The binder covers a surface of a Pseudomonadota sulfurtransferase made largely of loops, with parts of neighboring helices and a strand. Isoleucine, valine and phenylalanine lie there among arginines, histidines and acidic residues.

The target sequence is: MKTIDREQLKRMNEEHHEDFVLINVLPREVFNKRHIRTSINIPVASDDFADQVDRVVGGKNRKIVVYCANFDCDASRKAAAKLDNTGFTDVLDYEGGTQDWFEQKKAA

The starting minibinder, 94 residues long, is: DEIAEAKRRLRSIRSPRARRLLRRILRRIARDGERDGPSRPPPEFELDNVARAKRDIRALGASPTDAKLIRDAVRIFLNMGYPPSRRAVRRILQ

Predicted complex (target, then binder):
Amino acid sequence: MKTIDREQLKRMNEEHHEDFVLINVLPREVFNKRHIRTSINIPVASDDFADQVDRVVGGKNRKIVVYCANFDCDASRKAAAKLDNTGFTDVLDYEGGTQDWFEQKKAA
Amino acid sequence: DEIAEAKRRLRSIRSPRARRLLRRILRRIARDGERDGPSRPPPEFELDNVARAKRDIRALGASPTDAKLIRDAVRIFLNMGYPPSRRAVRRILQ
Repeated sequence: MKTIDREQLKRMNEEHHEDFVLINVLPREVFNKRHIRTSINIPVASDDFADQVDRVVGGKNRKIVVYCANFDCDASRKAAAKLDNTGFTDVLDYEGGTQDWFEQKKAA
Repeated sequence: DEIAEAKRRLRSIRSPRARRLLRRILRRIARDGERDGPSRPPPEFELDNVARAKRDIRALGASPTDAKLIRDAVRIFLNMGYPPSRRAVRRILQ
């Protein structure tokens, strides 16, 4: 399973020609509290998760980044595995999630 | 804030035709949200509008840069709340 870190995702998100889809895989109530603003919420617990992803990506070889809350959250790993098993060929897991994305460094 | 981020993307679009497309998409989303909001789950509304924007961008033949700016602005707007706000659209389009 491929992973991506905060700096790689930040660069992809800022480069306007980078073509990828960023997916938050947590329940909607969690997404509404805090999320990366350019992401789409498709909960991994949804029965039709892979079909919903297919609708917004428009091709199984498009780049997809999935994320959830933090390094201890396994929802994004499960989502990446489901997508891999469905035939999506370019799925990355942002393991650090929203906690890592919004973290303010205190000891730097 | 979200309005500023969406507005920045609109202003960064180089093609006048691509800018007009984004304006049309945002207005359509707000209109359709007012019409469909009581009877439609927000996740389905959002997925439909993301997919539809993607088709509109492809049909226009927008540059990769303009296409990403449109997609990001649409996602930012959809993530601001449900139903979509006409006031927010007016603020973005100012």

The binder meets this surface with its first, third and fourth helices. Every structure here is predicted, and each verdict on binding is computed from the modelled interface rather than measured. All substitutions are in the binder, and each design is compared with the current lead, initially the starting sequence.

What does tyrosine in place of Glu46, on the third helix, do? Predicted affinity is lower. The glutamate forms a salt bridge with the target's Arg28, which a neutral ring cannot reproduce. The variant cannot be placed reliably on the target, so it is unclear whether charge or bulk is responsible.

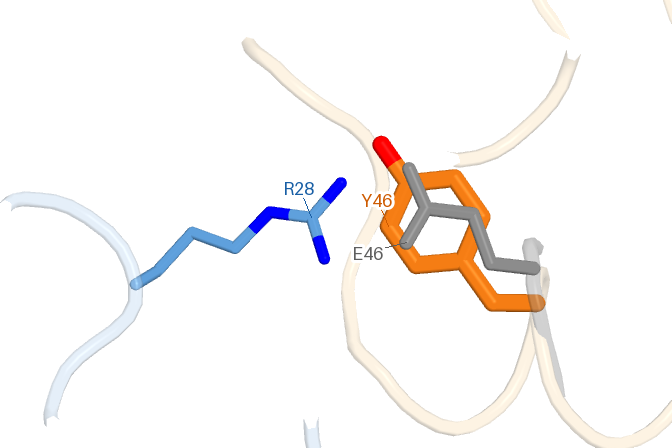
Tyrosine (orange) in place of Glu46 (gray), with the target's Arg28 (blue). Only one of the repeated predictions is pictured each time, with dashes for its possible hydrogen bonds; the text follows the consensus of the predictions, so the two can differ.

How does aspartate in place of Glu2, on the first helix, fare? Predicted affinity is higher, and this design becomes the current lead. Glu2 rests against the target's Arg37, whereas Asp2 forms a salt bridge with it. Both are acidic, so the shorter side chain probably positions its charge better.

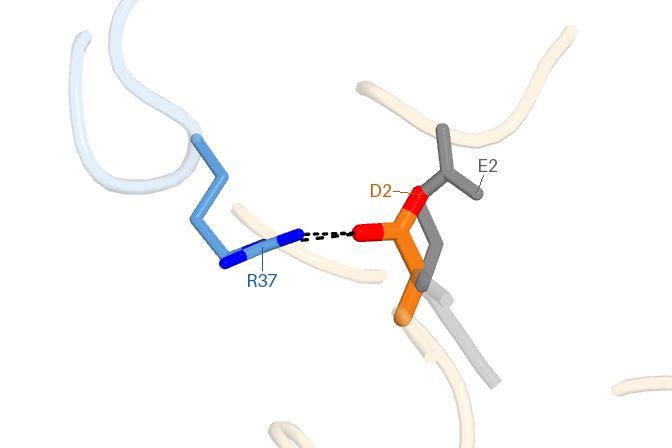
Aspartate in place of Glu2, with the target's Arg37.

What about glutamine in place of Asp48, on the third helix? This substitution lowers predicted affinity. Asp48 pairs with the positive charge of the target's Arg55, while the neutral glutamine finds no lasting partner. The missing salt bridge is the likely cost.

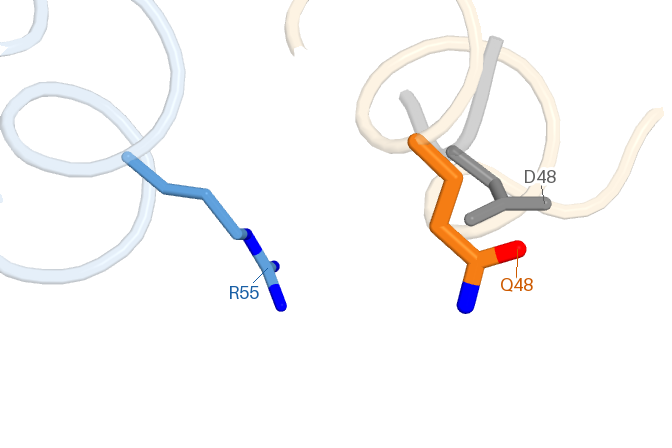
Glutamine in place of Asp48, with the target's Arg55.

What happens with glutamate in place of Asp2 and threonine in place of Leu69? Predicted affinity is far lower. In the current lead, Asp2 bridges to the target's Arg37, and Leu69, on the fourth helix, lies against the target's His16. The variant's position is too uncertain to read new contacts. Returning to Glu2 undoes an earlier gain, and the smaller, more polar threonine may add to the loss.

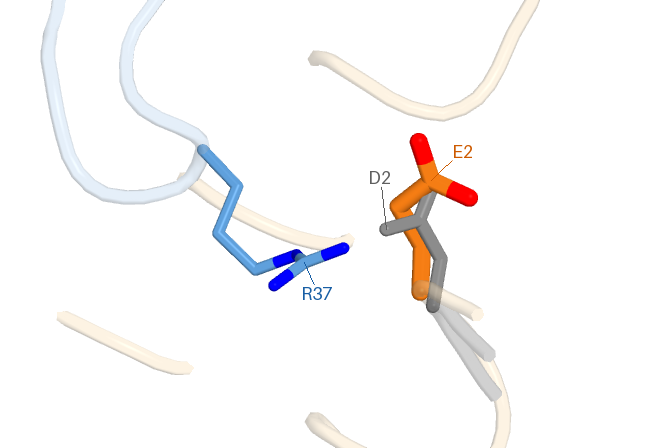
Glutamate in place of Asp2, with the target's Arg37 and the variant overlaid on the earlier design's pose.

Does arginine in place of Lys54, on the third helix, make a difference? It gives higher predicted affinity and is carried forward. The lysine touches the target's Val56, Val57 and Gly58 and hydrogen-bonds to the Val57 backbone, but sits near the target's positively charged Arg62. Arginine keeps only a contact with Val57. Less repulsion could contribute, though the contacts do not clearly explain the gain.

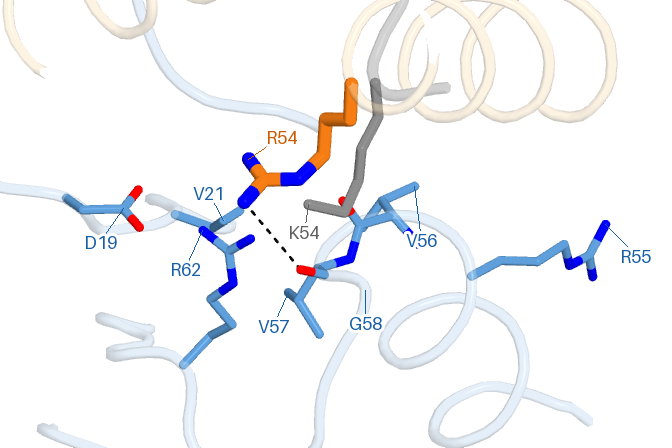
Arginine in place of Lys54, with target residues including Val56, Val57, Gly58 and Arg62.

What follows from histidine in place of Arg9, on the first helix? The design has much lower predicted affinity. Arg9 only grazes the target's Thr38, and histidine makes no consistent contact, so direct interactions hardly account for the drop. Elsewhere, the binder's Glu5 gains a salt bridge to the target's Arg37, while its Pro43, Vall50 and Lys68 lose contact with the target's Arg28, Val56 and Phe20, respectively.

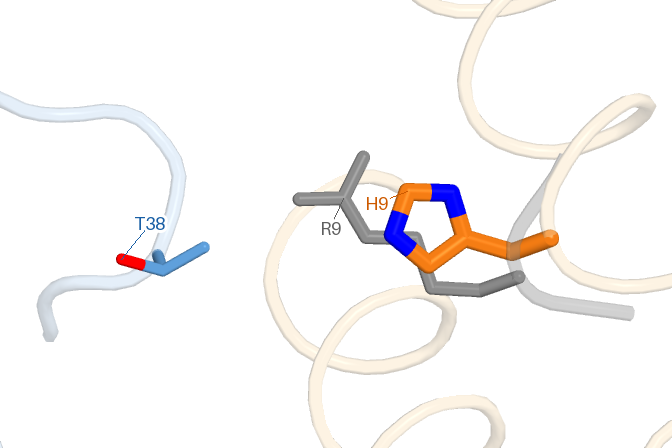
Histidine in place of Arg9, with the target's Thr38.

How does alanine in place of Leu47, on the third helix, compare? Predicted affinity is far lower. Leucine nestles among the target's Ile40, Ile42, Gln52 and Val56, a mostly nonpolar patch that alanine's methyl group appears too short to reach. The binder's Val50 also parts from the target's Ile40, and its Lys68 loses a hydrogen bond to the target's backbone at Asn13.

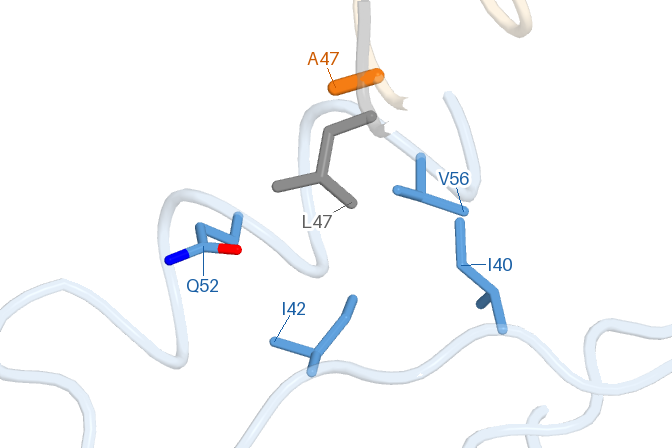
Alanine in place of Leu47, with the target's Ile40, Ile42, Gln52 and Val56.

And glutamine in place of Ile76, on the fourth helix? The result is much lower predicted affinity. Isoleucine presses against the target's Arg37 and Thr38, whose carbon atoms may suit a nonpolar neighbor better than an amide. Modelling yields no dependable arrangement for the variant, so glutamine's contacts are unknown.

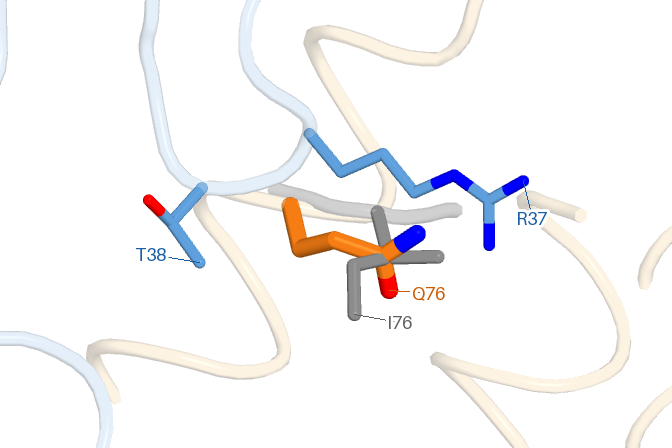
Glutamine in place of Ile76, with the target's Arg37 and Thr38.

What comes of isoleucine in place of Arg75, also on the fourth helix? Predicted affinity is higher, making this the current lead. Isoleucine keeps arginine's contacts with the target's Thr38 and Ile40 and adds Ser39, suggesting that a compact nonpolar group fits this loop more closely. The binder's Thr65 now meets the target's His17, and its Lys68 leaves the target's His16 and gains contact with Asn13, including a hydrogen bond. Binder Val50 loses touch with target Ile40.

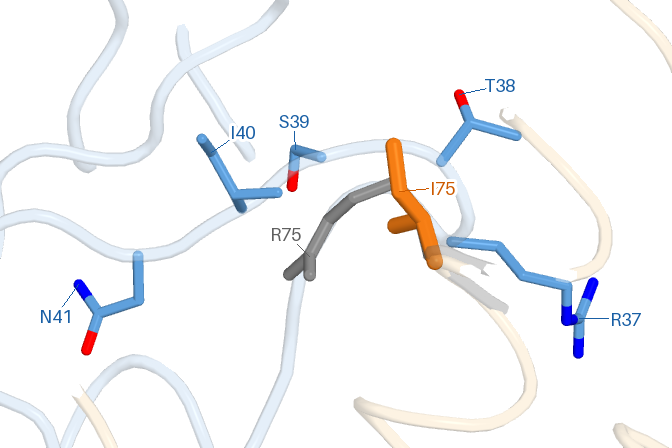
Isoleucine in place of Arg75, with the target's loop from Arg37 to Asn41.

What is the effect of glutamate in place of Leu47? It leaves predicted affinity far lower. Glutamate still touches the target's Gln52 and Val56 and adds a salt bridge to Arg55, but gives up leucine's contact with Ile42. The binder's Thr65 and Lys68 also lose the target's His17. Together with the alanine result, this suggests a need for nonpolar bulk that a new charge pair cannot satisfy.

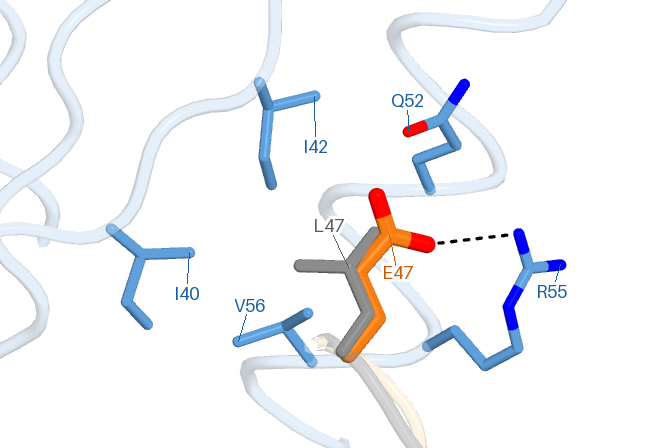
Glutamate in place of Leu47, with the target's Ile40, Ile42, Gln52, Arg55 and Val56.

With Ile75 now beside it, how does glutamine in place of Ile76 fare? Once again, predicted affinity is much lower. Isoleucine contacts both Arg37 and Thr38 of the target, while glutamine retains only Arg37. Among other changes, the binder's Asp2 loses its salt bridge to that arginine and Glu5 gains one. The neighboring isoleucine apparently cannot compensate for a polar residue here.

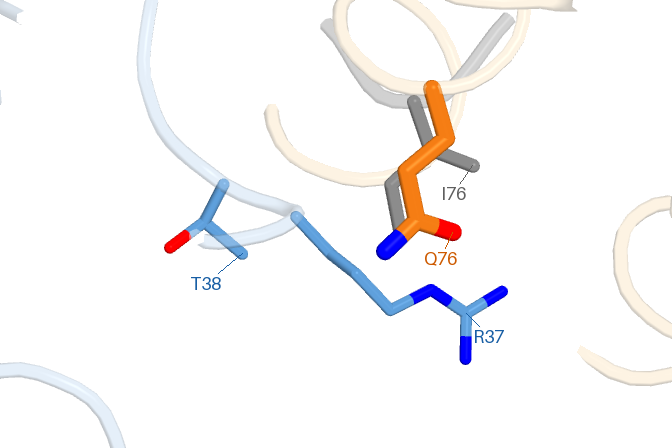
Glutamine in place of Ile76, beside the target's Arg37 and Thr38.

What does asparagine in place of Arg9 bring? Predicted affinity comes out far lower. Arginine's faint contact with the target's Thr38 gives way to asparagine lying against Arg37, and the binder shifts. Its Ser12 hydrogen-bonds to that arginine as Asp2 and Glu5 let go, and its Ala67 meets the target's His16 and His17. Since both replacements for Arg9 disturb distant contacts, it may help maintain the binder's shape or orientation.

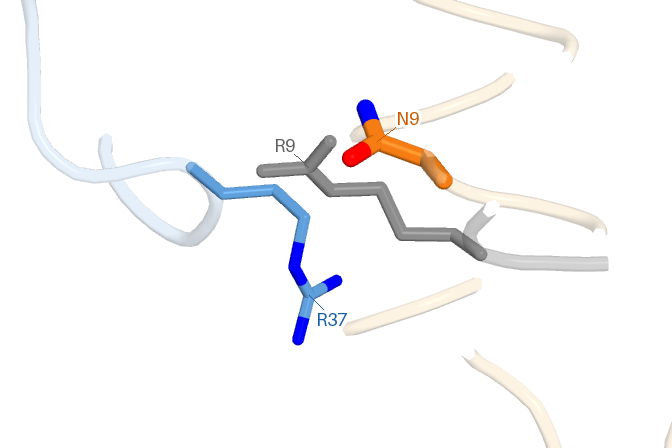
Asparagine in place of Arg9, with the target's Arg37 and the old binder overlaid on the new pose.

What happens with lysine in place of Arg54? Predicted affinity is about the same, and the current lead keeps arginine. In that lead, Arg54 now forms a salt bridge with the target's Asp19 and a hydrogen bond to its Val56 backbone, while lying near its Arg62. Lysine merely brushes the target's Asp19, Val21, Val56 and Val57. Lost attraction and reduced repulsion may cancel, and arginine's earlier advantage seems to depend on its surroundings.

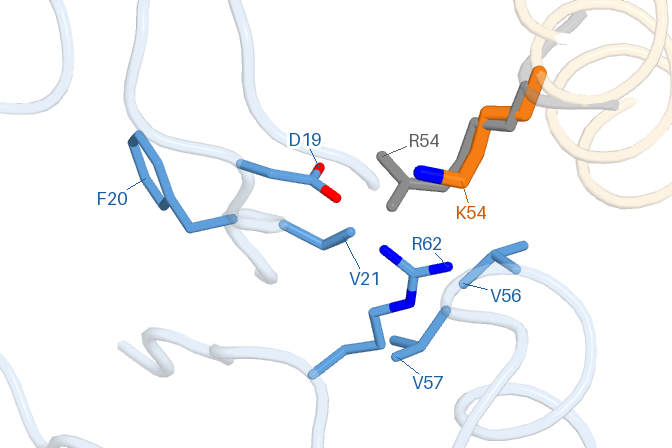
Lysine in place of Arg54, with target residues including Asp19, Val21, Val56, Val57 and Arg62.

How do methionine in place of Glu46 and glutamine in place of Arg71 work together? The pair gives higher predicted affinity, and both substitutions enter the current lead. Position 46 gives up its salt bridge to the target's Arg28 and just skims Asn41. On the fourth helix, position 71 trades a salt bridge with the target's Asp19 for a hydrogen bond to the Phe20 backbone, and binder Arg54 gains contact with target Val21. A neutral amide may suit this loop, but neither substitution is tested alone, so neither can take the credit.

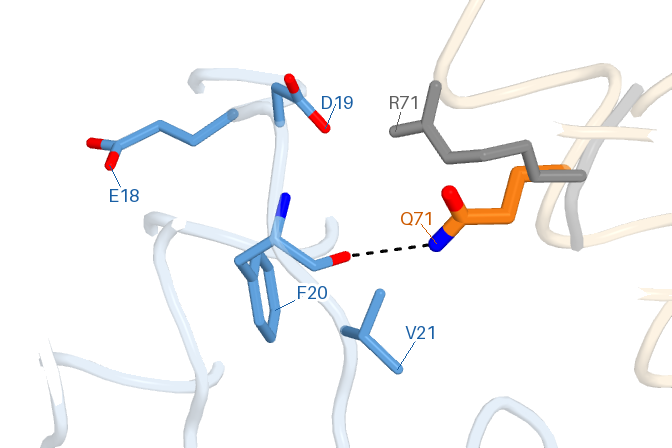
Glutamine in place of Arg71, with the target's Glu18, Asp19, Phe20 and Val21.

Does leucine in place of Val50, on the third helix, matter? Predicted affinity is essentially unchanged, so valine stays. Valine touches the target's Val56, and the longer leucine reaches Ile40 as well. Either nonpolar side chain seems adequate.

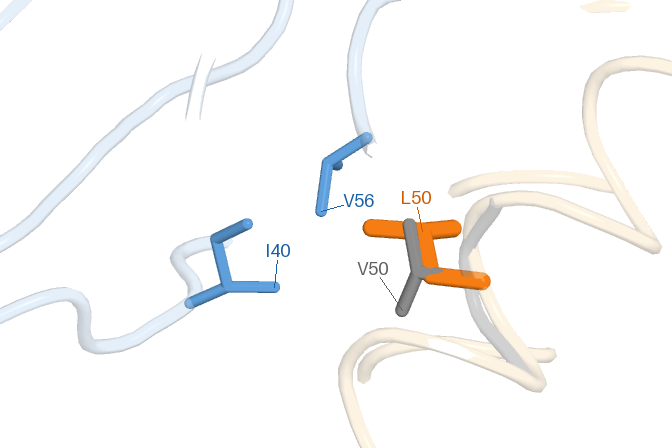
Leucine in place of Val50, with the target's Ile40 and Val56.

What about arginine in place of Gln71 with lysine in place of Asp72? This design's predicted affinity is far lower. Arg71 exchanges glutamine's hydrogen bond to the target's Phe20 backbone for a salt bridge with Asp19, and comes close to the target's Arg62. Lys72 touches the target's Thr38, as aspartate does, while binder Arg54 loses target Asp19 and Val21. Extra positive charge and competition for Asp19 are plausible causes, though the two substitutions' effects cannot be separated.

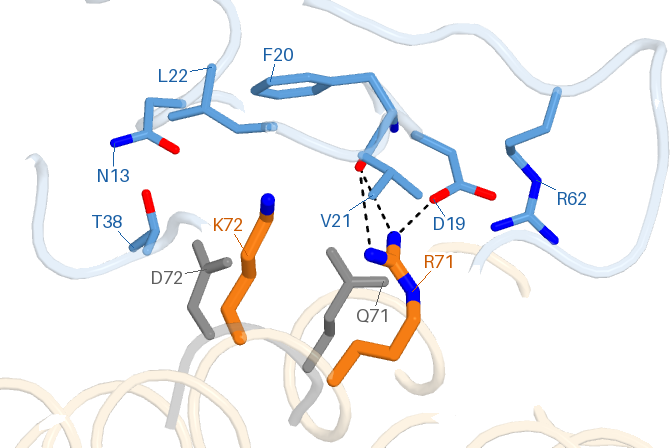
Arginine in place of Gln71 and lysine in place of Asp72, with target residues including Asp19, Phe20, Thr38 and Arg62.

The best design overall carries Asp2, Met46, Arg54, Gln71 and Ile75. Its interface is modelled with confidence, and its predicted affinity is far higher than that of the start.

Its sequence is: DDIAEAKRRLRSIRSPRARRLLRRILRRIARDGERDGPSRPPPEFMLDNVARARRDIRALGASPTDAKLIQDAVIIFLNMGYPPSRRAVRRILQ

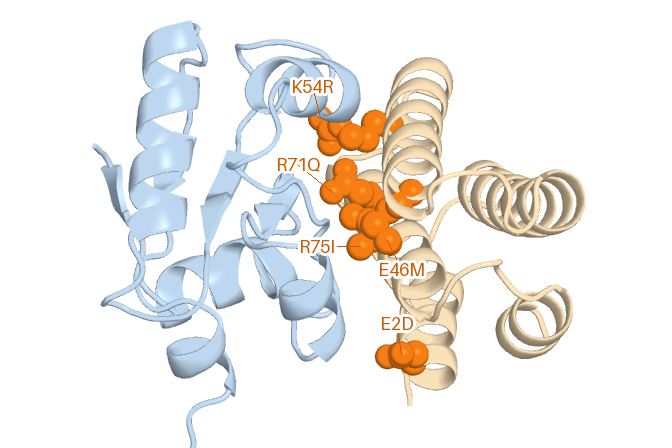
The whole final complex, with the target in pale blue, the binder in pale orange and side chains that differ from the start as orange spheres.

Against this target, the predictions favor substantial nonpolar side chains at two sites: binder Leu47 against the target's Ile42, Gln52 and Val56, and binder Ile75 and Ile76 along the target's loop from Arg37 to Ile40. The binder's Asn79, never varied, hydrogen-bonds to that loop's backbone. Around these sites, the predictions favor aspartate at binder positions 2 and 48, near the target's Arg37 and Arg55, along with arginine at 9 and the combination of Met46 and Gln71. Position 50 accepts valine or leucine, and arginine at 54 matches or exceeds lysine. The changes to avoid, by the same predictions, are a small or charged residue at 47, glutamine at 48 or 76, tyrosine at 46, histidine or asparagine at 9, Glu2 combined with Thr69, and positive charges at 71 and 72 together.